Nanobody variants against a DUF3168 domain-containing protein

Target sequence: MTTPILPDVEALTLKALRARLKDVRVVADLPADWDAASPLVVAHRVGGAAIDPRFADRALMDVQTWHTNRRSASRLAREVRATLVDACRTAVSDAEGSLSHFQEVTGPWSPGPGDHATLSRFIATYQLTARAAR

Starting nanobody (VHH): EVQLLESGGGEVQPGGSLRLSCAASGFTVSTNSMSWYRQAPGKQREWVSVIFKTGRAIYAESVKGRFTISRDNAKNTLYLQMSSLRAEDTAVYYCAKLLISPFDLIADYWGQGTLVTVKP

Here is the predicted structure of the unmutated complex.
């Protein structure tokens, strides 16, 4: 029997965010052409392991929200969190499987301006589980 | 090699104006995102303004409406026009070249800085 290909949790995450967030750019990497003309969500897998490589994967997702002011960045970050909770509850899916479980590892926080920050951003870390299609 | 040289700093009265210059070599200012930072004595360096390679400029709230970032392609030079200066603006001002990485906006080259002193 051939082990099924587990779904791409990063791709399902981007799909869920793009379906809900209007007038927000949703990407896996900070774009080279970013100029703060619109708000930006960056969602990128940074770790995790299959719970069982035959049917379930649990991704550690880094999610950054970029905006031109702190209040708006915070609100967008909280909207992203709600979207991902709902995406797991409603089993957002593709041909390879679906999201199934949400766990917050670190809720949205702002690292402040730092040496490299020129814009307001919030960072959060979530574990998202996806299951193979049957 | 990449070099950034700030100039135009000096002493000024409150409410006064200064224009800072940052002469760049080793790269083209107009095709890069460029920024100004400042560091007051005993404080962390803070971001002041950025001009993206698209030409869009963004400012820190503390300087918005008083400072203007600009560039001159013919001279390969970045500027910061400062007006309505306050004592809180006293700092060493640094010019920086920015690099956008997949995860962050990074200042990868810095100048040596130019001192601005706003007299009390």
């Amino acid at each position: 029997m051939t082990t099924p290909i587990l779904p791409d949790v990063e791709a399902l995450t981007l799909k869920a965010l793009r379906a809900r967030l209007k007038d927000v750019r949703v990407v896996a990497d900070l774009p080279a052409d970013w100029d703060a003309a619109s708000p930006l969500v960056v969602a990128h897998r940074v770790g995790g392991a299959a719970i069982d490589p035959r049917f379930a994967d649990r991704a550690l997702m880094d999610v950054q929200t970029w905006h031109t002011n702190r209040r708006s960045a915070s609100r967008l970050a909280r909207e992203v969190r709600a979207t991902l909770v709902d995406a797991c509850r409603t089993a957002v899916s593709d041909a390879e499987g679906s999201l199934s479980h949400f766990q917050e590892v670190t809720g949205p926080w702002s690292p402040g301006p730092g040496d490299h920050a020129t814009l307001s951003r919030f960072i959060a870390t979530y574990q998202l589980t996806a299951r193979a299609a049957r | 090699e990449v070099q950034l040289l700030e100039s135009g700093g000096g002493e000024v009265q409150p409410g006064g104006s200064l224009r800072l210059s940052c002469a760049a070599s080793g790269f083209t200012v107009s095709t890069n995102s460029m920024s100004w930072y400042r560091q007051a004595p005993g404080k962390q360096r803070e971001w002041v303004s950025v001009i993206f390679k698209t030409g869009r400029a963004i400012y820190a709230e503390s300087v918005k409406g008083r400072f203007t970032i600009s560039r001159d392609n013919a001279k390969n030079t970045l500027y910061l026009q400062m007006s309505s200066l306050r004592a809180e603006d006293t700092a060493v001002y640094y010019c920086a070249k920015l690099l956008i990485s997949p995860f962050d906006l990074i200042a990868d080259y810095w100048g040596q800085g130019t001192l601005v002193t706003v007299k009390p």

Both chains are numbered sequentially, without an antibody scheme. The site on this DUF3168 domain-containing protein consists mainly of two loops, Ala28 to Ala37 and Pro113 to Leu119, together with strand residues including His44, Gln64, Trp66 and Arg121. Initially, the nanobody's CDR2 lies along target Trp34 to Ala37, while CDR3 meets target Asp29, Leu30, Ala32, His44 and Arg121. Framework Tyr37 and Trp47 reach the second target loop.

All structures and binding changes here are computed, and none has been checked by experiment. Each mutant is built on the current lead, the best design so far, and compared with it.

1. p.Thr54Ser, in CDR2, leaves predicted binding about the same. Either side chain rests against target Asp35 and hydrogen-bonds to it, so the threonine methyl seems dispensable. Nanobody Tyr37 loses its bond to the target Asp115 backbone at no evident cost. The starting design remains the current lead.

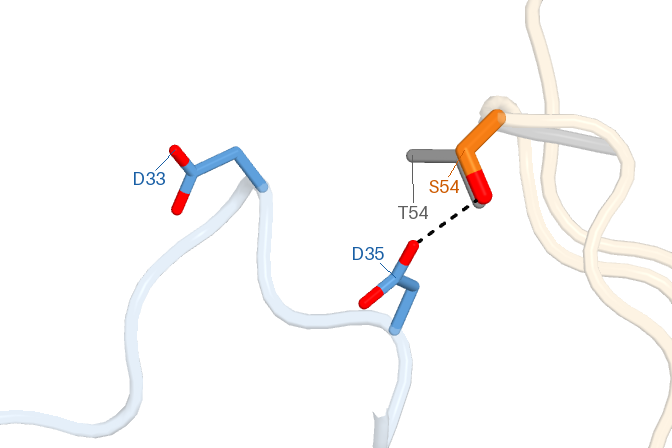
The p.Thr54Ser mutation beside target Asp33 and Asp35, with the old side chain gray, the new one orange and target residues blue. Each close-up shows one of several predicted models, with close polar atoms joined by dashes; a bond that most other predictions lack is treated as absent in the text.

2. p.Phe103Arg, in CDR3, is predicted to improve binding. Phenylalanine simply packs against target His44. Arginine keeps that contact and adds a salt bridge to target Asp29, with hydrogen bonds to His44 and the Ala28 backbone. A long, positively charged donor apparently suits this polar patch. The nanobody's Tyr37 bond drops out again, but this mutant becomes the current lead.

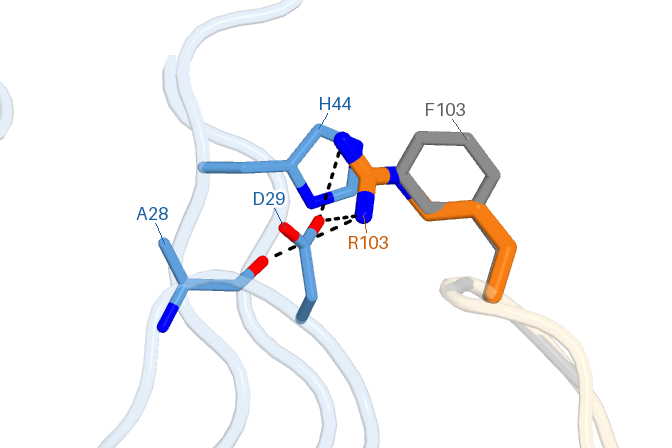
The p.Phe103Arg mutation with target Ala28, Asp29 and His44.

3. With p.Ser101Thr + p.Leu105Ile, both in CDR3, predicted binding is stronger, and both mutations are carried forward. Position 101 only grazes target Leu30, before and after. Position 105 shifts from target Trp66 and Thr118 to the hydrophobic group of Leu30, Trp34 and Trp66. That looks a good setting for isoleucine, but this comparison cannot separate the two mutations.

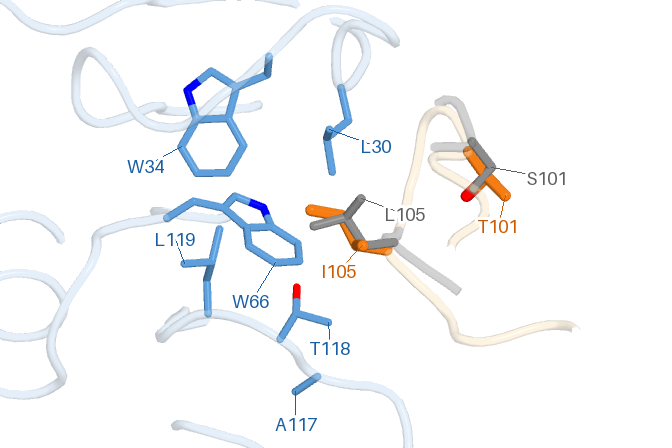
The p.Ser101Thr + p.Leu105Ile pair near target Leu30, Trp34, Trp66 and Thr118.

4. p.Phe52Asn is expected to hurt badly. In CDR2, the phenyl ring lies against target Asp35, Ala36 and Leu119, spanning both loops, whereas the smaller, polar asparagine hardly reaches Asp35. Nanobody Thr54 also loses its hold on that aspartate, and a new contact between nanobody Ile58 and target Ala37 does not compensate. The ring probably helps seat its neighbours.

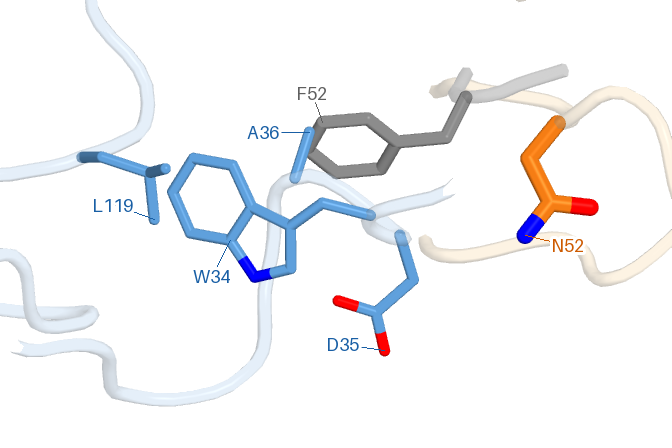
The p.Phe52Asn mutation with target Trp34, Asp35, Ala36 and Leu119.

5. p.Thr54Gly + p.Arg56Lys + p.Arg103Phe gives much weaker predicted binding. Glycine has no hydroxyl to offer target Asp35. At CDR2 position 56, lysine bonds to the target backbone at Ala36, where arginine uses Asp35. Phenylalanine gives up the salt bridge to target Asp29 and the hydrogen bond to His44. Mutant 2 suggests that this reversion explains at least part of the loss.

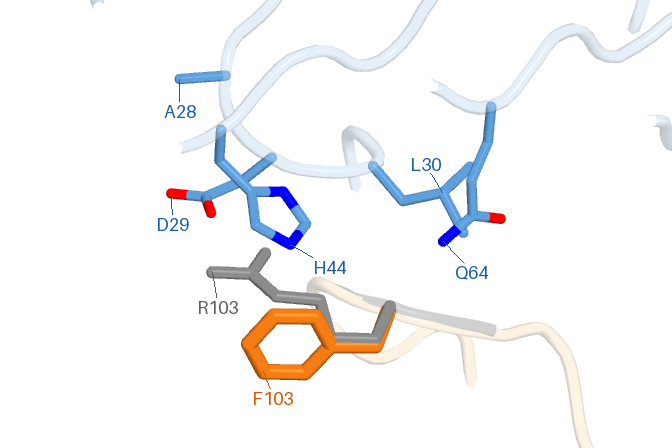
The p.Arg103Phe mutation with target Ala28, Asp29, His44 and Gln64.

6. The p.Phe52Arg + p.Leu98His + p.Pro102Trp mutant is far less likely to bind, by the model. It cannot be placed reliably on the target, so its contacts offer no explanation. In the current lead, Phe52 spans the target loops, CDR3 Leu98 touches target Thr118, and Pro102 sits against target Asp29 while making a main-chain hydrogen bond with Leu30. Disturbing any of these could matter.

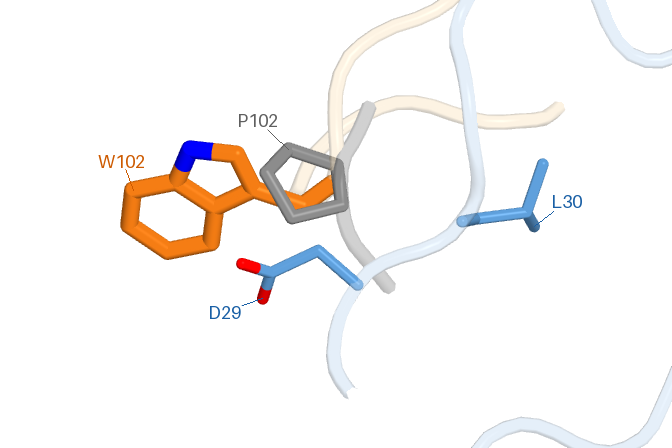
The p.Pro102Trp mutation, superimposed on the earlier design's pose, beside target Asp29 and Leu30.

7. p.Asp104Lys is predicted to impair binding. The CDR3 aspartate forms a salt bridge with target Arg121, while lysine merely brushes target Leu30 and Trp66. The likely cost is the lost ion pair, perhaps with repulsion between the positive charges.

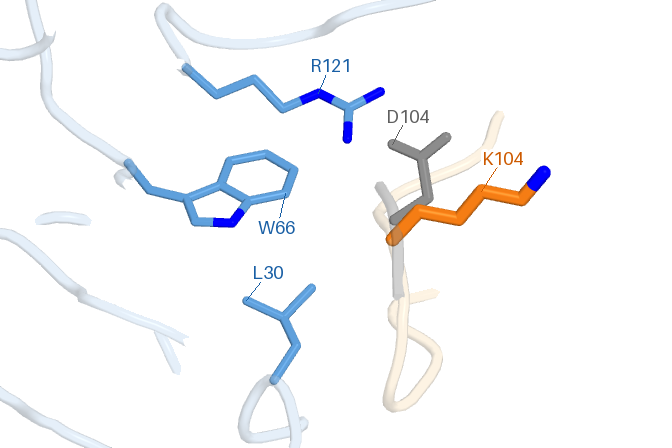
The p.Asp104Lys mutation with target Leu30, Trp66 and Arg121.

8. For p.Phe52Val + p.Thr54Arg, predicted binding is far weaker. Valine contacts target Trp34 in place of the ring's partners, and arginine trades the bond to target Asp35 for a glancing approach to Asp33. Nanobody Arg56 also loses its packing against target Asp35, and nanobody Ile100 shifts from target Leu30 to Trp34. CDR2 seems to fit less well, though either mutation could be responsible.

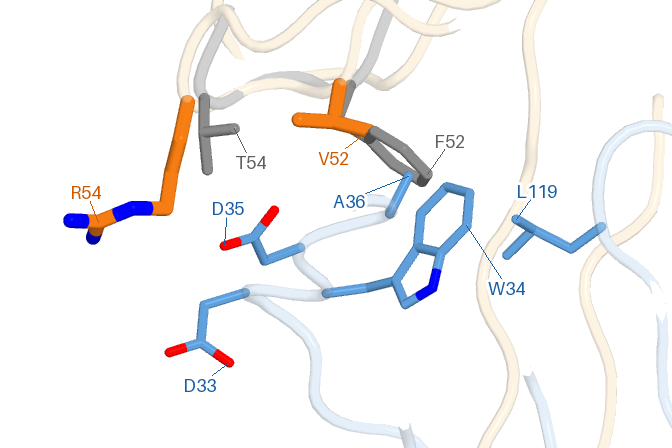
The p.Phe52Val + p.Thr54Arg pair with target Asp33 to Ala36 and Leu119.

9. p.Phe52Tyr + p.Arg103Ala is expected to hurt severely. The modelled complex is too uncertain to read new contacts from. Alanine cannot reproduce arginine's polar links to target Asp29 and His44, and tyrosine adds a hydroxyl to a packed ring. Whether tyrosine alone would be tolerated stays open.

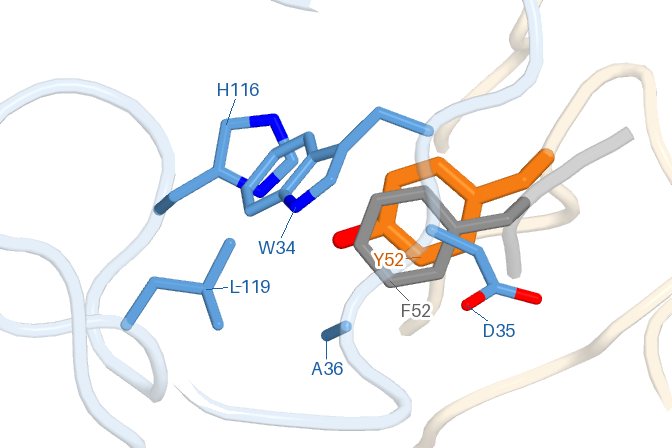
The p.Phe52Tyr mutation with target Trp34 to Ala36, His116 and Leu119.

10. The reversion p.Ile105Leu makes no clear difference to predicted binding. Leucine returns to target Trp66 and Thr118, while framework Trp47 gains a bond to the target Thr118 backbone and contact with Leu119. Either aliphatic isomer appears to fit. This hints that Thr101 contributes in mutant 3, although its contacts do not show how. The current lead keeps Ile105.

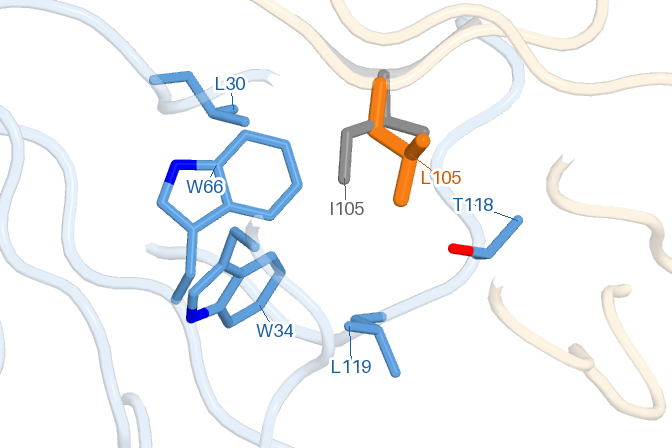
The p.Ile105Leu mutation with target Leu30, Trp34, Trp66 and Thr118.

11. p.Thr54Ser + p.Ile100Phe + p.Ala107Val is predicted to improve binding and becomes the current lead. Serine preserves the bond to target Asp35. In CDR3, phenylalanine retains isoleucine's contacts with target Leu30 and Ala32 and also reaches Trp34. Valine just skims target His116, where alanine has no persistent contact. Broader hydrophobic coverage is a plausible cause, but neither CDR3 mutation is tested alone.

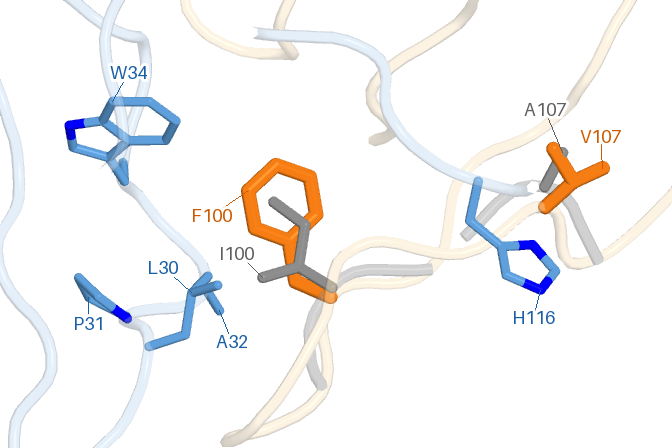
The p.Ile100Phe + p.Ala107Val pair with target Leu30, Ala32, Trp34 and His116.

12. p.Arg56Tyr makes the nanobody less likely to bind, by the model. Tyrosine still lies along target Asp35, Ala36 and Ala37 but lacks arginine's hydrogen bond to the Asp35 backbone. Nanobody Ile106 also loses contact with target His116. Packing alone may be insufficient at position 56.

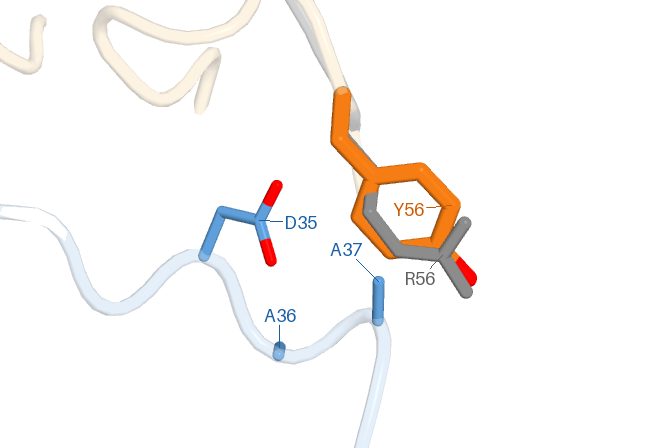
The p.Arg56Tyr mutation with target Asp35, Ala36 and Ala37.

13. With p.Ser54Thr, predicted binding is essentially unchanged, and Ser54 stays. Both residues engage target Asp35 in the same way, as in mutant 1. The gain in mutant 11 therefore probably comes from Phe100, Val107 or both.

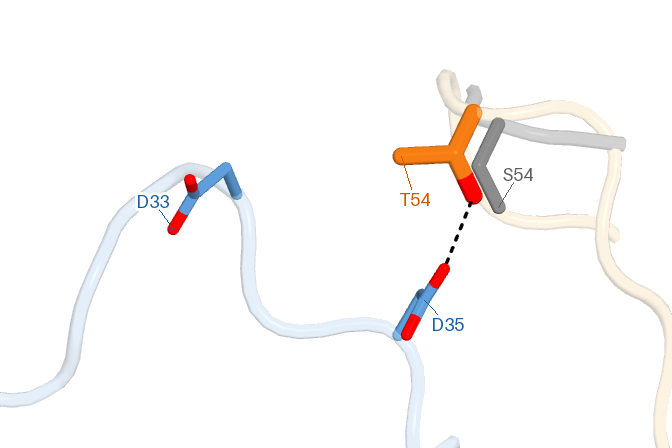
The p.Ser54Thr mutation with target Asp33 and Asp35.

14. p.Lys53Phe + p.Phe100Leu + p.Ile105Tyr is predicted to impair binding greatly. In CDR2, Phe53 packs against target Asp33, which lysine scarcely reaches, but Leu100 loses target Trp34. Tyr105 leaves target Leu30 and Trp66, stays against Trp34, and makes backbone-mediated hydrogen bonds with Trp34 and His116. Nanobody Arg56 gains a bond to target Ala36, while the Arg103 backbone loses one to target Gln64. The new bonds apparently cannot replace the hydrophobic fit.

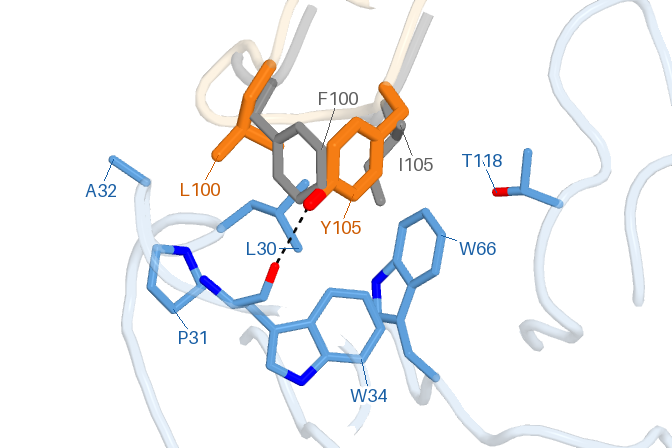
The p.Phe100Leu + p.Ile105Tyr pair with target Leu30, Ala32, Trp34 and Trp66.

15. p.Phe52Leu + p.Arg103Trp weakens predicted binding sharply. Leucine keeps target Asp35 but loses Ala36 and Leu119, and nanobody Ser54 no longer bonds to that aspartate. Tryptophan preserves the links to target His44 and Gln64, but forfeits the Asp29 salt bridge and the Ala28 bond. Both mutations may contribute.

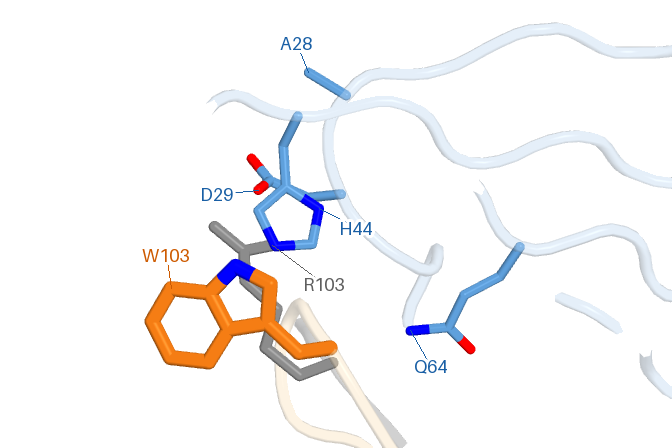
The p.Arg103Trp mutation with target Ala28, Asp29, His44 and Gln64.

16. The p.Phe100Ile + p.Ile105Tyr mutant is much less likely to bind, by the model. Both positions lose target Trp34, although tyrosine here keeps target Leu30 and Trp66 and bonds through its backbone to His116. As in mutant 14, losing the ring at 100 cannot be separated from adding a bulkier, more polar residue at 105.

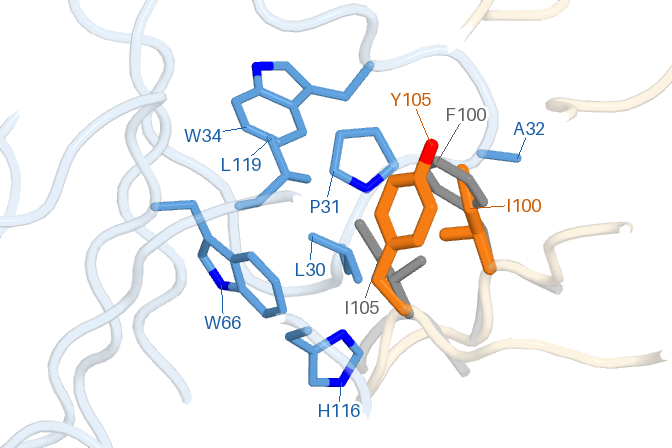
The p.Phe100Ile + p.Ile105Tyr pair with target Leu30, Trp34, Trp66 and His116.

17. p.Arg56Asn is predicted to be about neutral, so Arg56 stays. Asparagine loses target Ala36 and Ala37 but keeps both the packing and the backbone hydrogen bond at Asp35. Nanobody Ile106 loses target His116, just as in mutant 12, which points to the Asp35 bond as the likelier difference between asparagine and tyrosine.

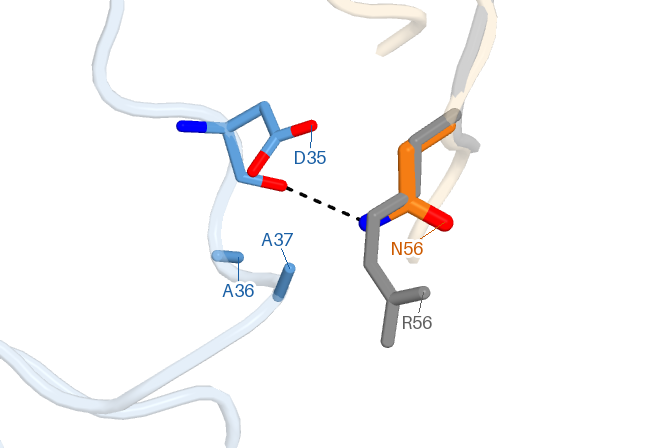
The p.Arg56Asn mutation with target Asp35, Ala36 and Ala37.

Mutant 11 ranks best overall, with far stronger predicted binding than the start and a confidently modelled interface. It carries p.Thr54Ser + p.Ile100Phe + p.Ser101Thr + p.Phe103Arg + p.Leu105Ile + p.Ala107Val.

Final nanobody: EVQLLESGGGEVQPGGSLRLSCAASGFTVSTNSMSWYRQAPGKQREWVSVIFKSGRAIYAESVKGRFTISRDNAKNTLYLQMSSLRAEDTAVYYCAKLLFTPRDIIVDYWGQGTLVTVKP

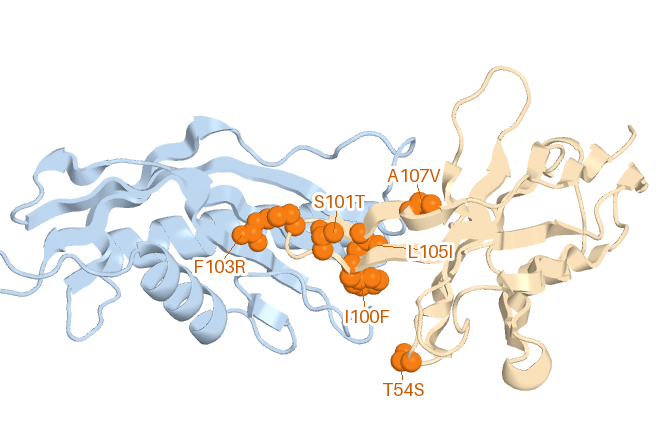
The whole final complex, with the target pale blue, the nanobody pale orange and side chains that differ from the start as orange spheres.

For this target, the predictions favor a CDR3 that combines complementary charges with hydrophobic packing. Arg103 pairs with target Asp29 and reaches His44, while Asp104 pairs with target Arg121. The target's Leu30, Trp34 and Trp66 surface is best served by isoleucine or leucine at 105 and, less certainly, phenylalanine at 100. In CDR2, they favor Phe52 spanning both target loops, serine or threonine at 54 for target Asp35, and arginine or asparagine at 56 to bond with that residue's backbone.

They argue against asparagine at 52, tyrosine at 56, phenylalanine at 103 and lysine at 104. Other replacements of Phe52 or Arg103, and tyrosine at 105, also look unfavorable, though that evidence comes only from combined mutations.